An exposed β-strand edge poses a particular chemical problem: its backbone amides and carbonyls need partners in the right register, while the side chains around it need a surface that fits them. This site on the leucine-responsive regulatory protein offered such a strand, with a helix alongside. The structures and binding outcomes below all came from computer prediction, with nothing measured.

Target: MNIDRIGERILQELHLDGRITNAELAAKVGLSPSACLRRVQELERTGVIKGYRVSLDSELVDRGFIVYVSIGLSTHTRSAQKEFEDAIALSSEVSECHNVTGEFEYLLRIETKDIKAYKAFHADTLGILPYVATITTHVVMDSPKDERS

Starting minibinder: HYNPNMKVTVDLFPDGSVLVSARALGIKLAAEVEDLMFEFVDSIDEETSFDEIREKARAIFETNGVLLEIIDH

Folding the sequences together gives this model.
Amino acid sequence: MNIDRIGERILQELHLDGRITNAELAAKVGLSPSACLRRVQELERTGVIKGYRVSLDSELVDRGFIVYVSIGLSTHTRSAQKEFEDAIALSSEVSECHNVTGEFEYLLRIETKDIKAYKAFHADTLGILPYVATITTHVVMDSPKDERS
Amino acid sequence: HYNPNMKVTVDLFPDGSVLVSARALGIKLAAEVEDLMFEFVDSIDEETSFDEIREKARAIFETNGVLLEIIDH
Repeated sequence: MNIDRIGERILQELHLDGRITNAELAAKVGLSPSACLRRVQELERTGVIKGYRVSLDSELVDRGFIVYVSIGLSTHTRSAQKEFEDAIALSSEVSECHNVTGEFEYLLRIETKDIKAYKAFHADTLGILPYVATITTHVVMDSPKDERS
Repeated sequence: HYNPNMKVTVDLFPDGSVLVSARALGIKLAAEVEDLMFEFVDSIDEETSFDEIREKARAIFETNGVLLEIIDH
């Protein structure tokens, strides 16, 4: 899908301020308001803009304890992977689950209120997952750049 | 002495930053080493010197049988 120079500027401005008015956006990218609206609607219609979400402060919404976990499975079959992925999909604490190349099969981002909640998650969700062989855990100490939340 | 199925790595960087990771074989050992790692991370901050970090890491991990690797970059 090809996005022209004006479309890229529209996306950049929306990335910076998702509540920007159409009039302000049009002025910033050099379009009339009607042309700008049509361009934004095209980006939405084609799926380049998948939607709009709020960016939240993790601490203020009780998700400030952040851990990245690399999971190695003991069995590397597609059925074991699907079983793991299905179990992870049900967990609200897991905000990201990626099937990765290398020494491990999955990289998870886990967000809980605090260490106590993480330990409960560990016992209740990770503790019942089949085929988990190795776990490498990194506690997020600071997020100096975080464009996802 | 040391349980070979539990390892903590502490990476020390010239800019003063610290990375801490825990690797374990199996869920039960992961929970055990993670408890120690969380205790360690809670005990340090941006004002903690690298010498203090090394001392705290040894006191928490080595005394509990966790293989500890401290890497100076």

In the starting model, binder A22, A24 and G26 paired backbone to backbone with target T137, I135 and A133, and the binder's first helix lay against the target's strand and helix. Each mutant was built on the baseline, meaning the best design so far, and all swaps were in the binder.

The first mutant combined A22→Y and I27→Y. A22 paired with target T137, while I27, early in the first helix, nestled against target L126, G127, V132 and I135. In the prediction, this variant seemed to bind far less strongly than the baseline. No reliable pose emerged. Either tyrosine could have crowded the space between the proteins.

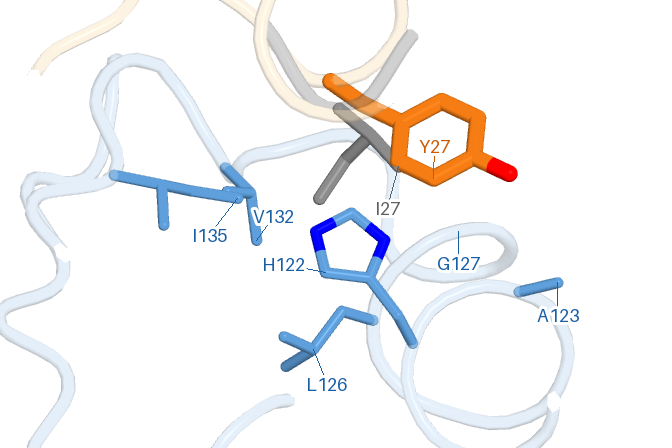
I27→Y near target L126, G127, V132 and I135, with the old side chain gray, the new one orange and target residues blue. Here and below, any dashes link polar atoms that lie close in one sampled model; a bond that most other predictions lack is treated as absent in the text.

Next came R23→Y and L25→K on the pairing strand, where R23 rested on target T136 and L25 on T134. If both were made, the model suggested, binding would improve, so this became the baseline. Y23 now lay on T134, while K25 only grazed target A133 and T134. The ring may have taken over covering that threonine, though the swaps were not separated.

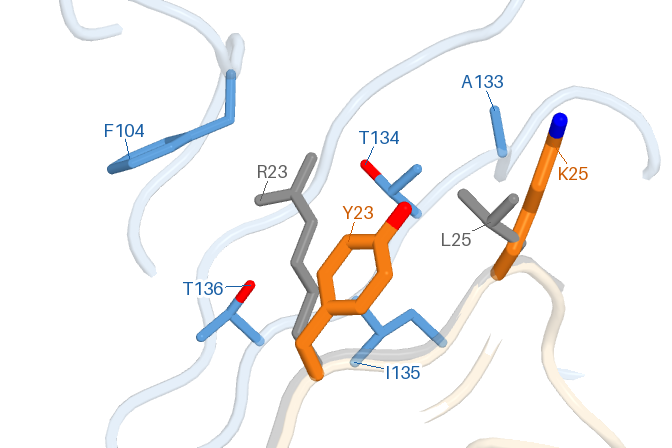
R23→Y and L25→K beside target A133, T134 and T136.

A30→S and E39→D altered the first helix. A30 touched target I135, and E39 had no lasting partner. The predicted interaction gained strength over the baseline, and both were kept. S30 preserved the I135 contact and hydrogen-bonded to target H122, while D39 remained unengaged. A small hydroxyl reaching the histidine was the likelier explanation, although it was not tested alone.

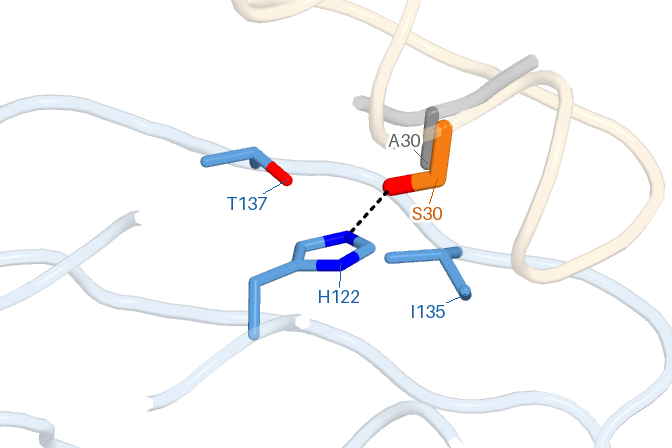
A30→S with target H122, I135 and T137.

S17→G changed a strand residue with no steady target contact, and Y23→W replaced the ring on target T134. With both applied, predicted binding was greatly reduced. W23 still lay on T134 and G17 made no stable contact, so the contacts did not explain the loss. Glycine may have loosened the strand, or the indole may have fitted poorly.

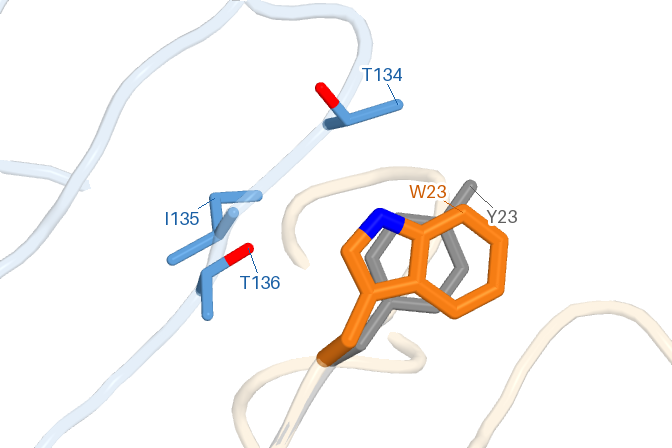
Y23→W beside target T134, I135 and T136.

Y23→V replaced that same ring on target T134, this time alone. The variant seemed to bind less strongly than the baseline in the model. V23 touched target T136 instead. Valine generally suits strands, but it probably lacked the reach to cover T134.

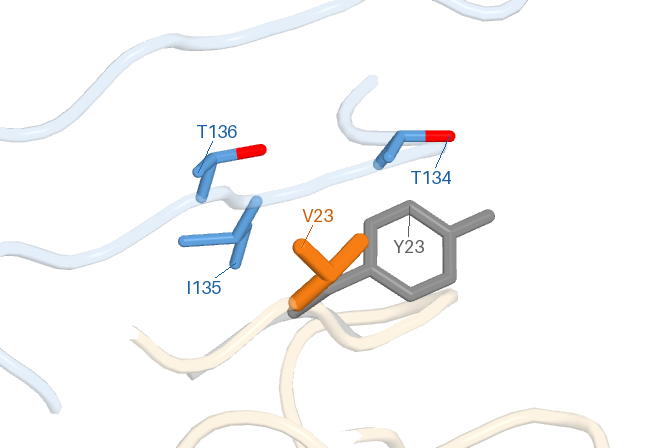
Y23→V beside target T134, I135 and T136.

I27→V, M37→K and I53→V came together. I27 occupied the patch around target L126, M37 in the first helix lay on target T137 and V139, and I53 in the second had no steady partner. These swaps were predicted to compromise binding severely, leaving no dependable pose. Trimming I27 could have weakened hydrophobic packing, and lysine could have put a charge against V139.

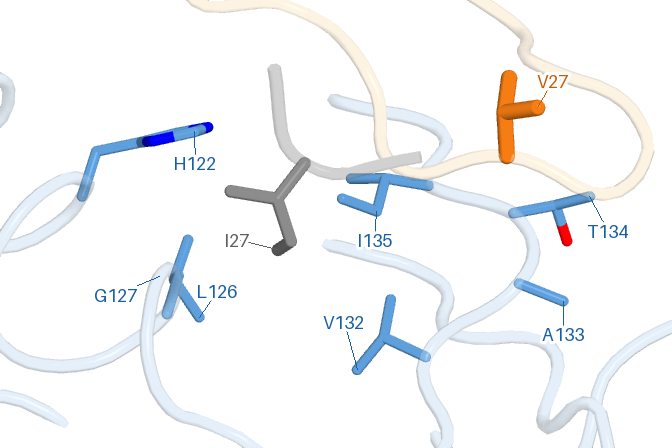
I27→V, overlaid on the earlier design's pose, near target L126, G127, V132 and I135.

Another mutant carried S21→Q, A31→H and E34→W. Strand residue S21 touched target H138. In the first helix, A31 brushed target H122, and E34 hydrogen-bonded to target Y118, H122 and T137. The computed interaction lost much of its strength, and the binder could not be placed with confidence. Tryptophan could not reproduce the carboxylate's hydrogen bonds, a plausible cause, though the other swaps may have contributed.

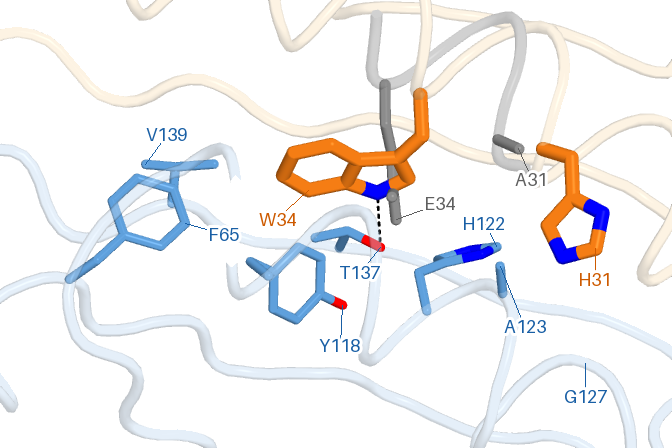
E34→W and A31→H near target Y118, H122 and T137.

S21→I, G26→L and V41→E changed the serine against target H138, the loop glycine paired with target A133, and the helix valine on target M141. With these applied, binding was expected to fall sharply. The pose became uncertain. Leucine may have strained the turn, or glutamate may have been unwelcome beside methionine.

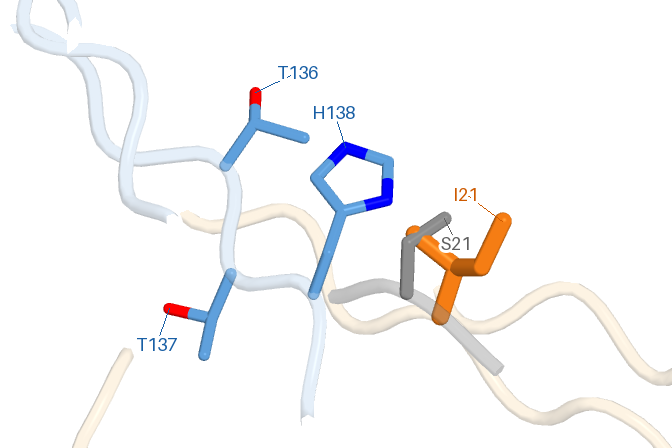
S21→I beside target T136, T137 and H138.

S21→T and A31→F revisited the residues next to target H138 and H122, respectively. The modelled variant seemed to bind far more weakly than the baseline. Yet T21 hydrogen-bonded to H138, and F31 pressed against target H122 and A123. Those contacts did not account for the drop, although a bulky ring might have disturbed how the helices met.

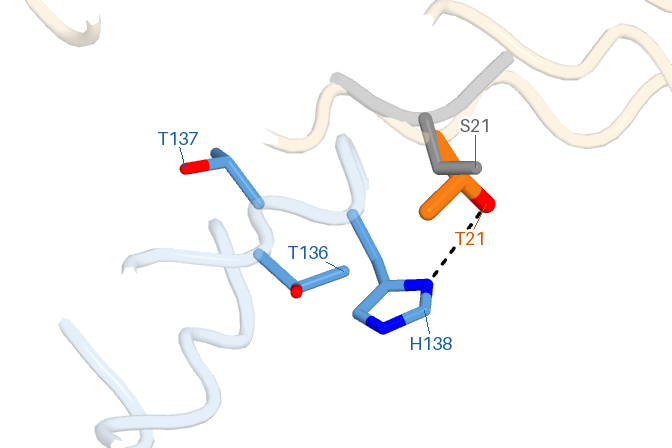
S21→T beside target T136, T137 and H138.

A22→S and A24→K replaced the alanines paired with target T137 and I135. If both were made, predicted binding would be badly compromised. No trustworthy pose was found. Those pairings used backbone atoms, but neighbouring side chains still had to fit, and these positions may have been too enclosed for a hydroxyl or a long, charged chain.

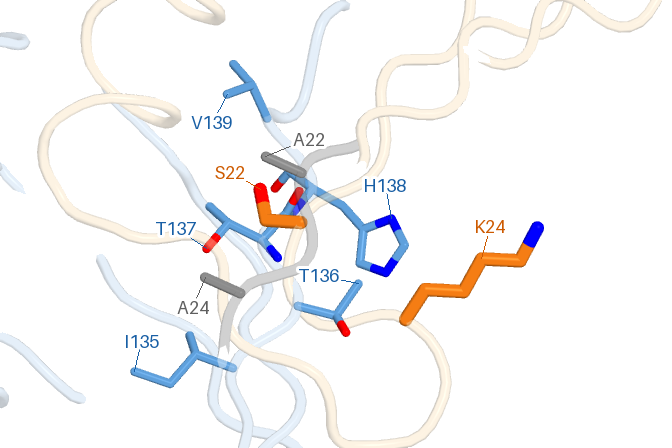
A22→S and A24→K, overlaid on the earlier design's pose, along target I135 to V139.

S30→A, A31→L and E34→H changed the cluster around target H122, which S30 and E34 hydrogen-bonded and A31 skimmed. The predicted interaction weakened greatly, with no convincing placement. Alanine at 30 had been compatible with docking in the starting design, so suspicion fell more on losing the carboxylate or enlarging position 31.

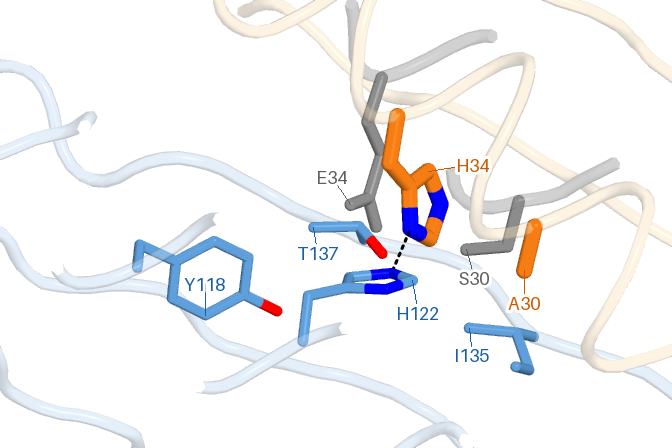
E34→H and S30→A near target Y118, H122, I135 and T137.

L29→N, E32→R and V41→L all lay in the first helix, where of the three only V41 had a steady contact, with target M141. With them applied, computed binding was enhanced, and all joined the baseline. L41 settled on target V139, binder F38 gained a contact with target K119, and N29 and R32 stayed unengaged. Leucine's longer hydrophobic reach may have helped, but the other swaps could have acted through helix stability or charge.

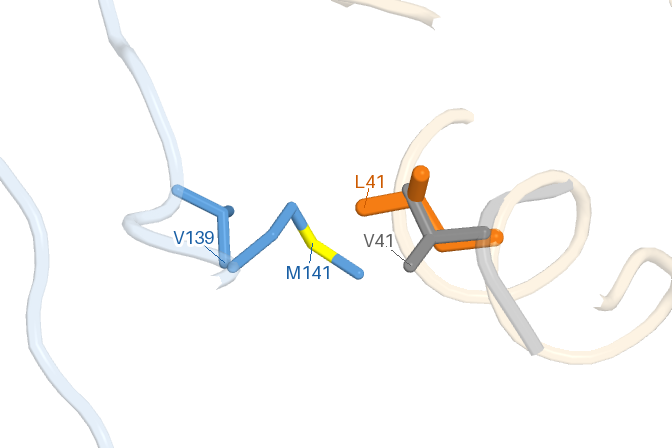
V41→L near target V139 and M141.

A57→G changed a second-helix residue with no steady target contact. The variant seemed, by prediction, to bind about as strongly as the baseline and was not kept. G57 found no partner either, consistent with a position away from the interface.

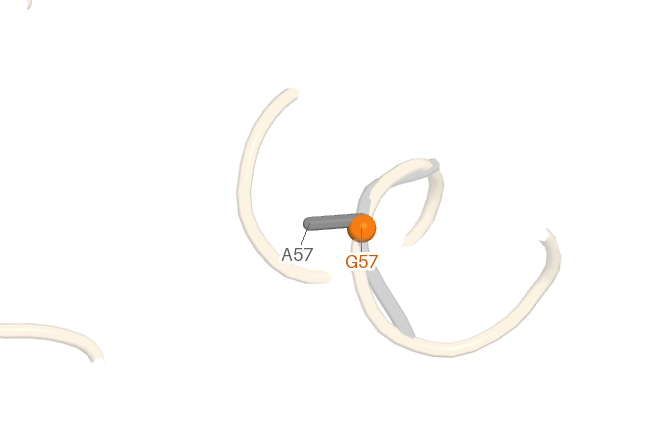
A57→G, with no target residue close enough to draw.

Y23→W, G26→A and M37→F replaced residues that met target T134, A133 and T137, respectively. Together they were predicted to impair binding heavily. W23 and A26 kept their contacts, F37 shifted to target V139, and binder K25 reached T134, while binder I27 lost target G127. Extra bulk may have unseated the helix. Tryptophan at 23 had now appeared in two much weaker mutants, though never alone.

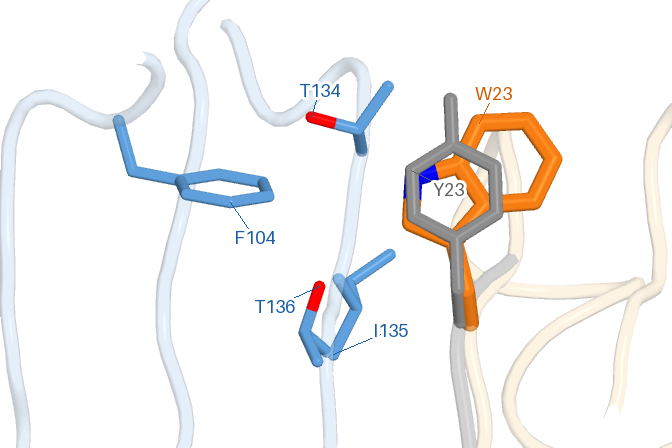
Y23→W near target F104, T134 and T136.

M37→A alone shortened the side chain resting on target T137. The modelled interaction gained strength, making this the baseline. A37 had no steady contact, but along the binder's strand, G16 hydrogen-bonded through the backbone to target R148, V18 paired with target M141, and L19 touched target V140. Binder S21 lost its packing against target H138, and binder F38 lost target K119 and V139. Removing bulk probably let the strands pair over a longer stretch, which would also fit the poor showing of mutants carrying lysine or phenylalanine here.

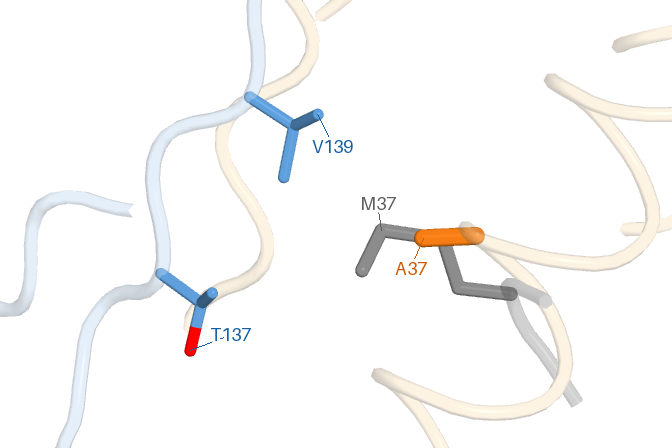
M37→A beside target T137 and V139.

K56→R changed a second-helix residue that had no lasting target partner. With it applied, predicted binding was essentially maintained, and the baseline stayed as it was. R56 was also unengaged, as might be expected of a conservative swap outside the interface.

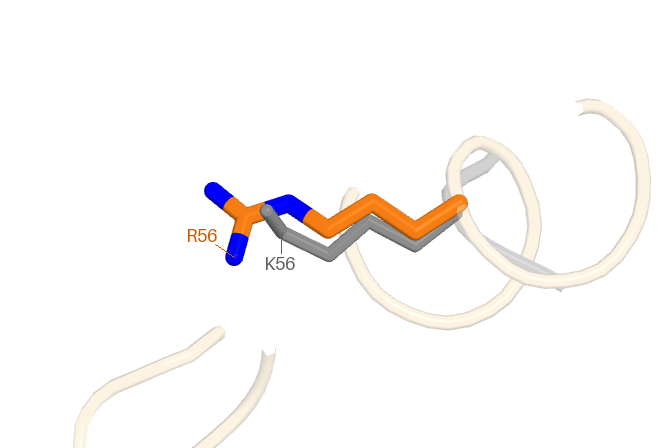
K56→R, with no target residue close enough to draw.

The best design overall carried R23→Y, L25→K, L29→N, A30→S, E32→R, M37→A, E39→D and V41→L. It was predicted to bind far better than the start, with a confidently modelled interface.

Final minibinder: HYNPNMKVTVDLFPDGSVLVSAYAKGIKNSARVEDLAFDFLDSIDEETSFDEIREKARAIFETNGVLLEIIDH

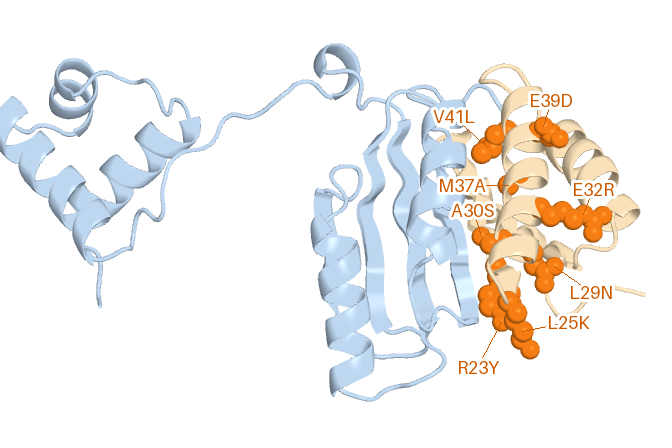
The final complex, with the target pale blue, the binder pale orange and side chains that differ from the start as orange spheres.

The predictions favored long backbone pairing, with binder V18, V20, A22, A24 and G26 running along target M141 to A133. Alanine at binder 22 and 24 and glycine at 26 were retained throughout, and tyrosine at 23 covered target T134 better than valine. Further along, binder G16, D45, F50 and I53 gathered around target R148.

On the binder's helix, they favored hydrophobic I27 against target L126, F38 against target F65, I115 and Y118, and L41 on target V139. Polar partners mattered too, it seemed: S30 for target H122, the E34 carboxylate for target Y118, H122 and T137, and D35 for a salt bridge to target K119. Position 37 did best small. Bulk at 22, 24 or 31, tryptophan at 23, charge at 37 or 41, and replacement of S21, G26, I27 or E34 were worth avoiding, though each was seen only alongside other swaps.